Designing a nanobody against an insect ferroxidase

The target is a ferroxidase, or possibly one domain of it, from the winged insect group Neoptera. The binder, a 115-residue nanobody, sits across several of its strands and the neighboring loops. All structures and binding outcomes here come from computation, and none from experiment.

Target sequence: MSTIQITRVIGSLLPAFRNAVSARTIAPPLSRKCTTTSDLDPVQYEKACSETLESLSEYFEEIVEQVDHLKMSDISYGDGVLTVNFGPTYGSYVINRQTPNKQIWLSSPTSGPKRYDFVGDVETENGKWIYRHTGETLHELLQKEIKEIAKTNVDFFKLPFSKAS

Starting nanobody: QVQLQESGGGLVQPGGSLRLSCAASGSDTIFNWMGWYRQPPGKQREWVATIIIQGIATYADSVKGRFAISRDNAKNTVYLQMNDLKPEDTAVYYCNAEGSDIESWGQGTQVTVSS

This is the structural model for those sequences.
């Protein structure tokens, strides 16, 4: 019930080069509030967010050390901001804490900006970060996009708070 | 209530440059994300670039190396420097600003790249 799936599509014409599957009429943007409510208190949010970003930082370091064409990459994590710079060919990911919303925000050079809401139980480590418009998790997006960049298998699903539903 | 006002659009020849500006007014909020989207004729709106409050920028592949986004937090303003413009860059460019409680869009500014 917390997710509004429908966004108004501006422009009505079918794209010529795309599969012209349904461009659904989308609900109006969420102008009334951008905050997604969850039962997370600030301490739970900080734990889930910090563990997610720290584990991502460590895993990105591992990936770029093991993949020859990414060895010049720069991974930086501080003040709740994870920057993954793959160089000019592949671009940079920015993944950051957004405490007021209890979210993680992603800026992907492939798919653009996304906001992720936490779903699950922080105390039992059973949770994931969901993009409300599609239901795709943060780790699902990274799994597919980073596999393309790294040209090899990766496994973001071994990380904390990563499980797909 | 927040209002975003774009400026700097216009007609330009291929290879030319334009600089877009977007100022946010009516709020004390410094937005966490500011960015640019564009809608080419007959196509869906597409993301162009984002810059976070710390000044770190991300770009879509189609504009990487040609466009540069920057922001002035004191003025709540975001800029898009567009160099080496191509006919494919023709679109209405929209400013977007996102804070913890609010998402705002500008009215759009037309950029036309044509001989």
């Amino acid at each position: 019930m917390s997710t509004i799936q429908i966004t108004r599509v501006i422009g009505s014409l079918l794209p010529a080069f795309r599969n012209a599957v349904s461009a659904r009429t989308i609900a109006p943007p969420l102008s009334r509030k951008c905050t997604t409510t969850s039962d997370l208190d600030p301490v739970q949010y900080e734990k889930a967010c910090s563990e997610t970003l720290e584990s991502l930082s460590e895993y990105f370091e591992e990936i770029v050390e093991q993949v020859d064409h990414l060895k010049m990459s720069d991974i930086s994590y501080g003040d709740g901001v994870l920057t993954v710079n793959f160089g000019p060919t592949y671009g940079s990911y920015v993944i950051n804490r957004q405490t007021p919303n209890k979210q993680i925000w992603l800026s992907s050079p492939t798919s653009g900006p996304k906001r992720y809401d936490f779903v699950g139980d922080v105390e039992t480590e059973n949770g994931k970060w969901i993009y409300r418009h599609t239901g795709e998790t943060l780790h699902e997006l990274l799994q597919k996009e980073i596999k393309e960049i790294a040209k090899t298998n990766v496994d973001f699903f071994k990380l904390p708070f990563s499980k797909a539903s | 209530q927040v209002q975003l006002q774009e400026s700097g659009g216009g007609l330009v020849q291929p290879g030319g440059s334009l600089r877009l500006s977007c100022a946010a007014s009516g709020s004390d909020t410094i937005f966490n994300w500011m960015g640019w989207y564009r809608q080419p004729p007959g196509k869906q709106r597409e993301w162009v670039a984002t810059i976070i409050i710390q000044g770190i920028a991300t770009y879509a592949d189609s504009v990487k190396g040609r466009f540069a986004i920057s922001r002035d937090n004191a003025k709540n303003t975001v800029y898009l420097q567009m160099n080496d413009l191509k006919p494919e860059d023709t679109a209405v460019y929209y400013c977007n600003a996102e804070g913890s409680d609010i998402e705002s869009w500008g009215q759009g500014t037309q950029v036309t790249v044509s001989s």

Numbering runs sequentially along each chain, without an antibody scheme. At the start, binder N32 and W33 (CDR1) and E98 (CDR3) gather around target W105, and E98 forms a salt bridge with target R115. Binder I56 and T58 (CDR2) meet target V94 and S107, while framework W47 lies on the target's S108 to P113 loop. Each step mutates the baseline, meaning the best design so far.

Step 1. Binder W33 rests against target W105, L106 and P113. Is W33->I expected to enhance or reduce affinity? Prediction: Reduce it, so the baseline stays. The variant has no reliable pose. Isoleucine is hydrophobic too, but probably cannot cover this patch as a flat ring does.

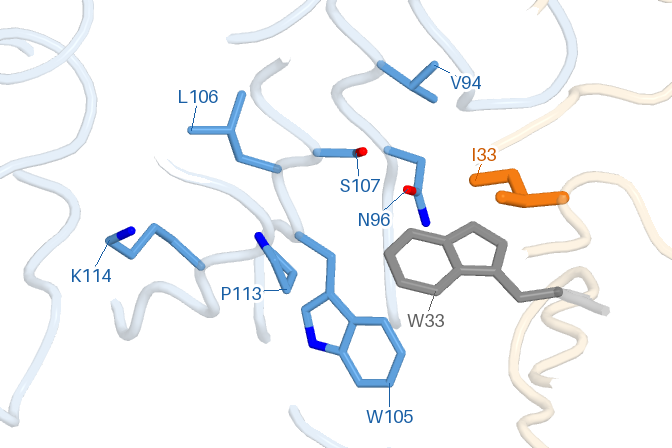
W33->I beside target W105, L106 and P113, with the old side chain gray, the new one orange and target residues blue. Throughout, dashed lines are the polar contacts of just the one model drawn; a bond that most other predictions lack is treated as absent in the text.

Step 2. Binder E103, in CDR3, only grazes target C34. What does E103->D do to predicted affinity? Prediction: Leaves it about the same, and the mutation is not kept. The pose shifts, and the shorter acid finds no lasting contact. There was probably little to lose.

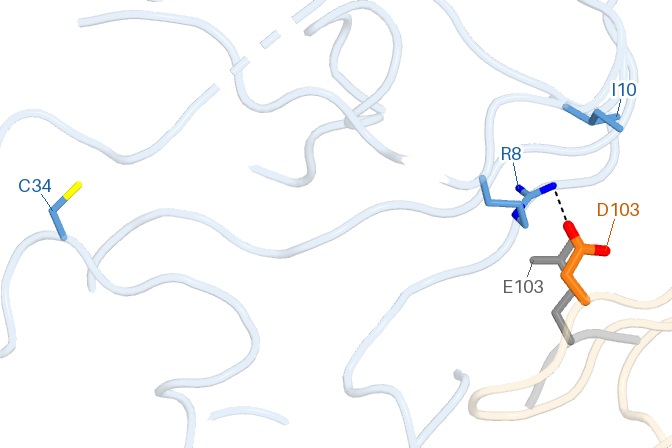
E103->D with target R8, I10 and C34.

Step 3. Binder I52 (CDR2) brushes target V81 and V94, and binder D101 (CDR3) brushes target K33, C34 and T35. Is the variant with I52->T and D101->Y modelled as a weaker or stronger partner? Prediction: Much weaker, it appears, and both are dropped. No dependable pose emerges, so contacts cannot show which mutation is responsible.

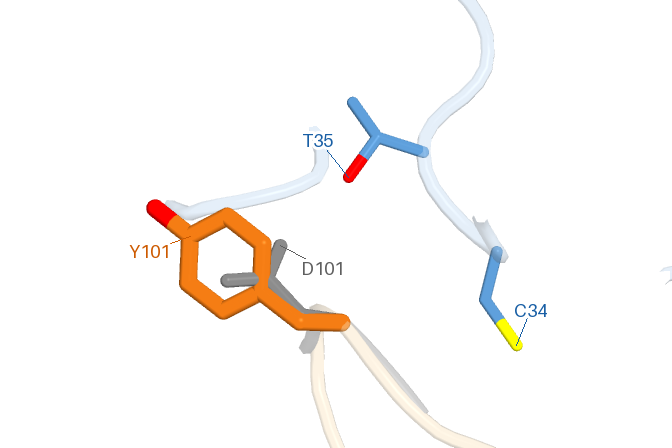
D101->Y, laid onto the earlier pose, with target C34 and T35.

Step 4. Binder G99 (CDR3) lightly touches target N101, W105 and R115, as binder I52 does target V81 and V94. Do I52->H and G99->N weaken predicted binding? Prediction: Yes, severely, and the baseline stands. The nanobody cannot be placed with confidence. A side chain at 99 might crowd the loop, or histidine might suit the target's valines poorly.

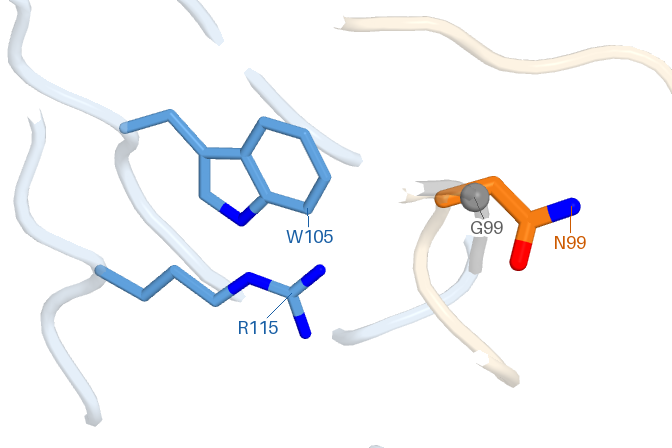
G99->N, laid onto the earlier pose, with target W105 and R115.

Step 5. Binder I102 (CDR3) skims target C34 and R115. Does the I102->M variant lose or gain computed affinity? Prediction: Neither to any clear degree, so isoleucine stays. Methionine makes no steady contact, and in the shifted pose binder N32 comes off target W105. Position 102 seems peripheral.

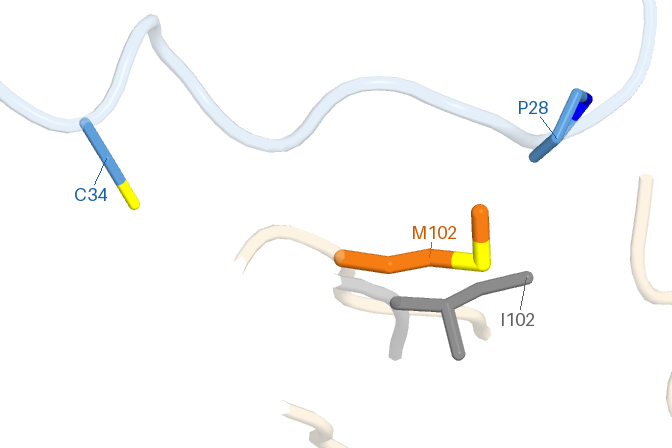
I102->M with target P28 and C34.

Step 6. Binder N32 hydrogen-bonds to target Q98 and leans on target W105, while binder I52 grazes target V81 and V94. With N32->P and I52->T, is the design expected to retain less affinity than the baseline? Prediction: Yes, far less, and neither is kept. There is no trustworthy pose. Proline removes the bonding amide and may distort CDR1, but I52->T, shared with step 3, is also a suspect.

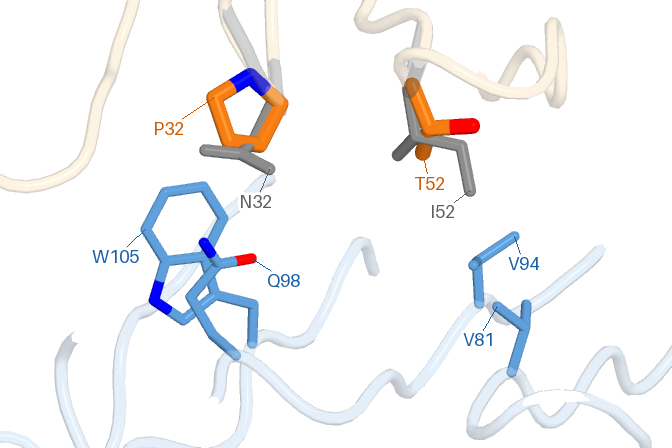
N32->P and I52->T, laid onto the earlier pose, with target V81, V94, Q98 and W105.

Step 7. Binder T58 sits against target S107 and hydrogen-bonds to it, while binder N32 engages target Q98 and W105. Are N32->Q and T58->N together expected to enhance or reduce affinity? Prediction: Enhance it, and both enter the baseline. In a shifted pose, binder Q32 keeps target W105 but loses the bond to Q98. Binder N58 bonds to target S107 and the S92 backbone, and reaches target P109. That wider contact may help, though the two mutations are not separated here.

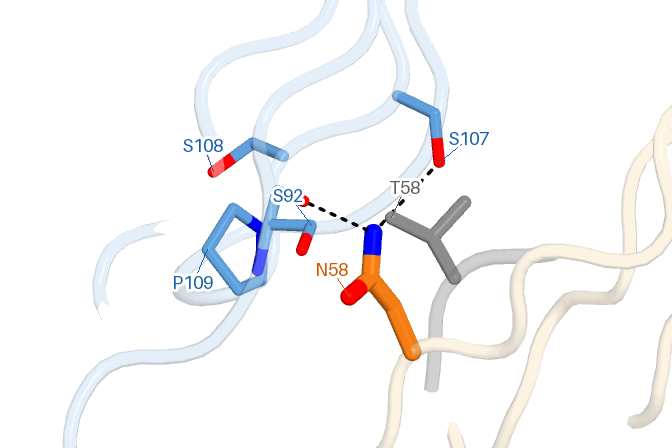
T58->N with target S92, S107, S108 and P109.

Step 8. Binder W33 now lies against target W105, P113, K114 and R115, and binder I52 against target V94. What do W33->D and I52->L do to predicted affinity? Prediction: Lower it sharply, so both are discarded. Binder D33 merely grazes target P113. Binder L52 meets target V94 and S107, and binder Q32 gains hydrogen bonds to target N96 and Q98, but these apparently cannot make up for the lost ring.

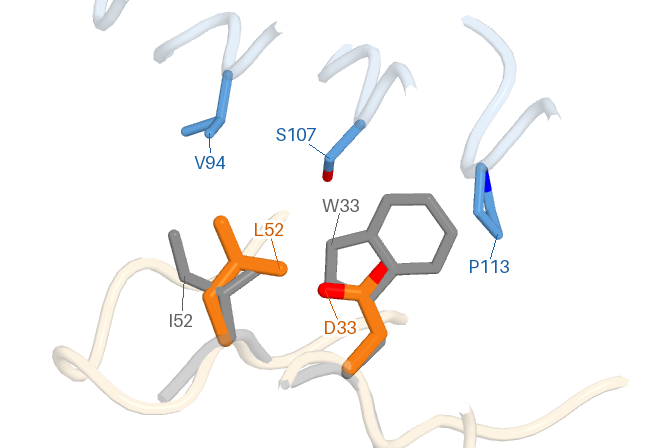
W33->D and I52->L with target V94, S107 and P113, the old binder laid onto the new pose.

Step 9. Binder N58 contacts target S92, S107 and P109, while binder E103 just reaches target R115. Is the variant with N58->T and E103->D modelled as a weaker or stronger partner? Prediction: Far weaker, it appears, and the baseline holds. Threonine keeps target S107 but gives up S92 and P109, and binder D103 has no stable contact. Since E103->D alone changed little in step 2, position 58 is the likelier cause, although the baseline has changed since then.

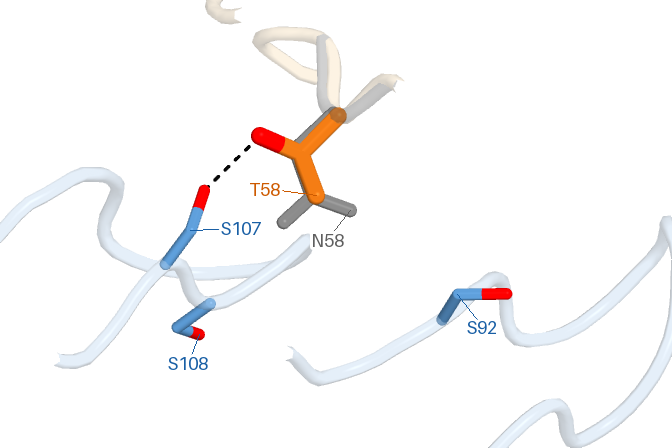
N58->T with target S92, S107 and S108, the old binder laid onto the new pose.

Step 10. Binder D101 now makes only glancing contact with target N101. Does D101->L weaken predicted binding? Prediction: No, it strengthens it, and leucine joins the baseline. The pose adjusts, and binder L101 settles against target P100. A nonpolar side chain probably suits that proline ring better than a charged one that prefers water.

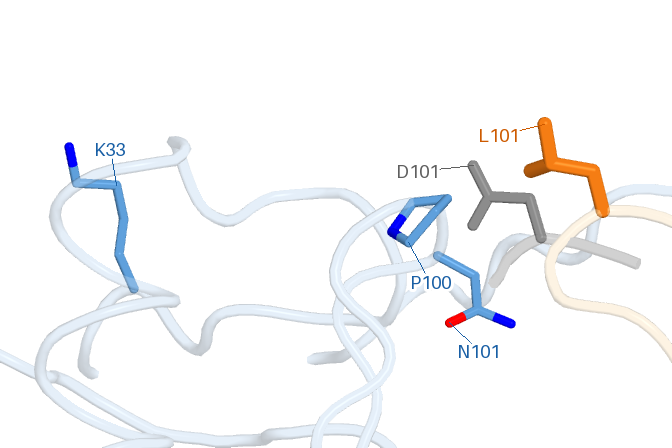
D101->L with target K33, P100 and N101.

Step 11. Binder N58 now bonds to target S107 and rests on S108 and P109. Binder S100 (CDR3) touches target P100 and bonds to target Q98 and N101. With N58->S and S100->P, does the design lose or gain computed affinity? Prediction: It gains, and both carry forward. Binder S58 keeps only target P109. The new proline lies against target P100, with backbone hydrogen bonds to target N101 and R115. It may stiffen CDR3 in a useful shape, but the credit belongs to the pair.

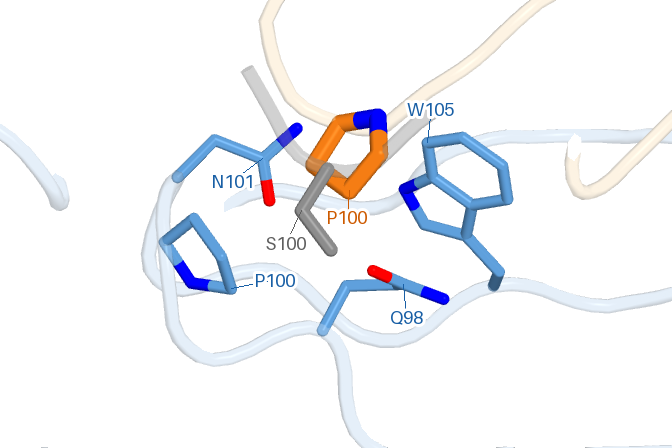
S100->P with target Q98, P100, N101 and W105.

Step 12. Binder W33 still spans target W105, P113, K114 and R115. Is the W33->Q variant expected to retain less affinity than the baseline? Prediction: Yes, much less, and it is set aside. No convincing pose remains. Together with the isoleucine and aspartate results, this suggests that the patch needs a broad aromatic face.

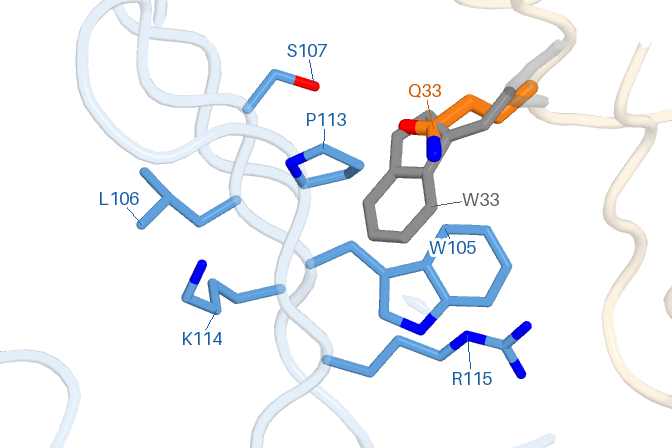
W33->Q with target W105, L106, P113 and R115.

Step 13. Binder Q32 now bonds to target Q98 and rests on target W105, and binder I52 rests on target V94. Are Q32->Y and I52->T expected to enhance or reduce affinity? Prediction: Reduce it greatly, so the baseline is unchanged. Tyrosine bonds to target N96 and keeps W105, but threonine only skims target V94 and S107, and binder S58 loses target P109. A polar residue at 52 may be the problem, though it is never tested alone.

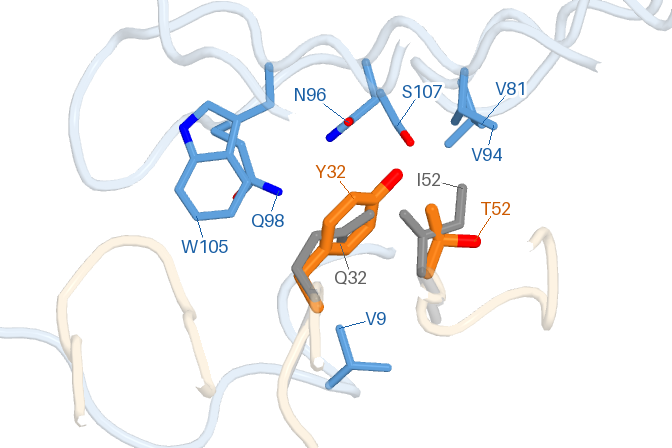
Q32->Y and I52->T with target V94, N96, Q98 and W105, the old binder laid onto the new pose.

Step 14. Binder W33 covers target W105 and P113 through R115, and binder I52 meets target V94. What do W33->F and I52->V do to predicted affinity? Prediction: Raise it, and both are adopted. Phenylalanine holds target W105 and P113, while valine only brushes target V94 and S107. As the pose shifts, binder I56 gains contact with target V94, and binder E98 with target W105. Smaller side chains of similar chemistry may let their neighbors seat better.

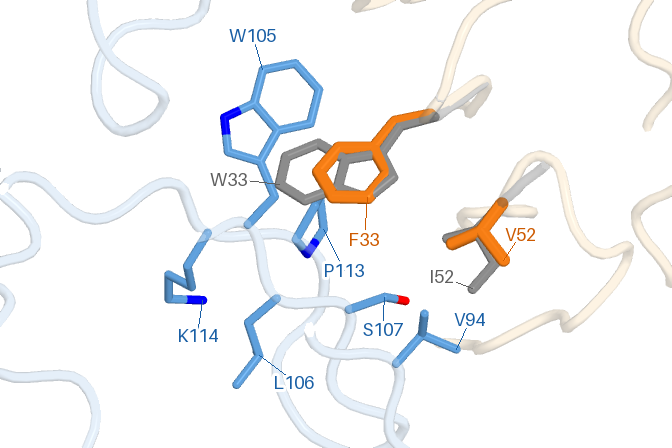
W33->F and I52->V with target V94, W105 and P113, the old binder laid onto the new pose.

Step 15. Binder I53 (CDR2) has no consistent target contact. Is the I53->K variant modelled as a weaker or stronger partner? Prediction: Stronger, it appears, and it becomes the baseline. Lysine has no steady partner either, so direct contacts do not explain the gain. The effect may be indirect: the pose shifts, bringing binder Q32 onto target N96 and binder F33 onto target L106.

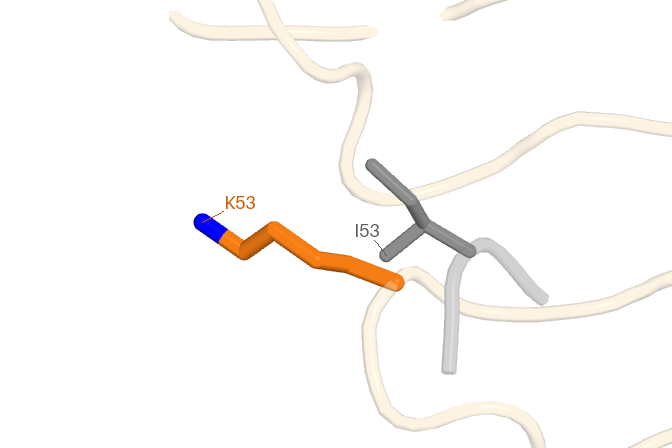
I53->K, with no target residue close enough to draw.

The best design overall carries N32->Q, W33->F, I52->V, I53->K, T58->S, S100->P and D101->L. It is predicted to bind far better than the start, with a confidently modelled interface.

Final nanobody: QVQLQESGGGLVQPGGSLRLSCAASGSDTIFQFMGWYRQPPGKQREWVATIVKQGIASYADSVKGRFAISRDNAKNTVYLQMNDLKPEDTAVYYCNAEGPLIESWGQGTQVTVSS

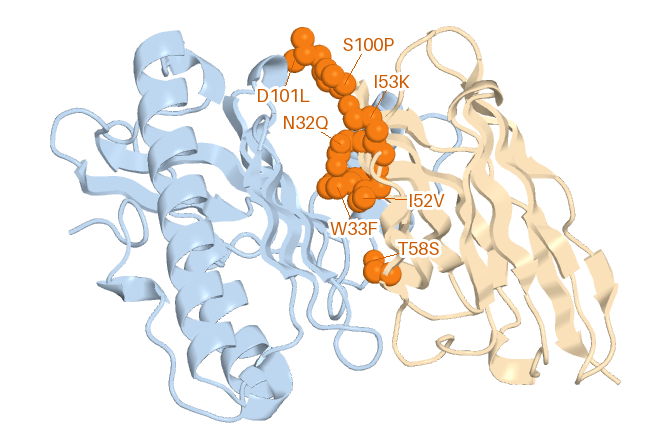
The final complex, with the target pale blue, the binder pale orange and side chains that differ from the start as orange spheres.

So what does this target want? Above all, the predictions favor an aromatic ring at binder position 33, facing target W105 and P113, with glutamine beside it at 32. In CDR3 they favor leucine at 101 against target P100, accompanied by proline at binder 100. In CDR2 they favor aliphatic isoleucine or valine at 52, lysine at 53, and asparagine or serine at 58, touching target P109. Only the gains at 53 and 101 are isolated; the rest come in pairs.

Unchanged residues also carry the modelled interface: binder W47 covers target S111 to P113, binder I56 meets target S92 and V94, and the binder acids E98 and E103 form salt bridges with target R115.

The predictions argue most clearly against a nonaromatic residue at binder 33. On the weaker evidence of paired mutations, they also discourage threonine or histidine at 52 and a return to threonine at 58.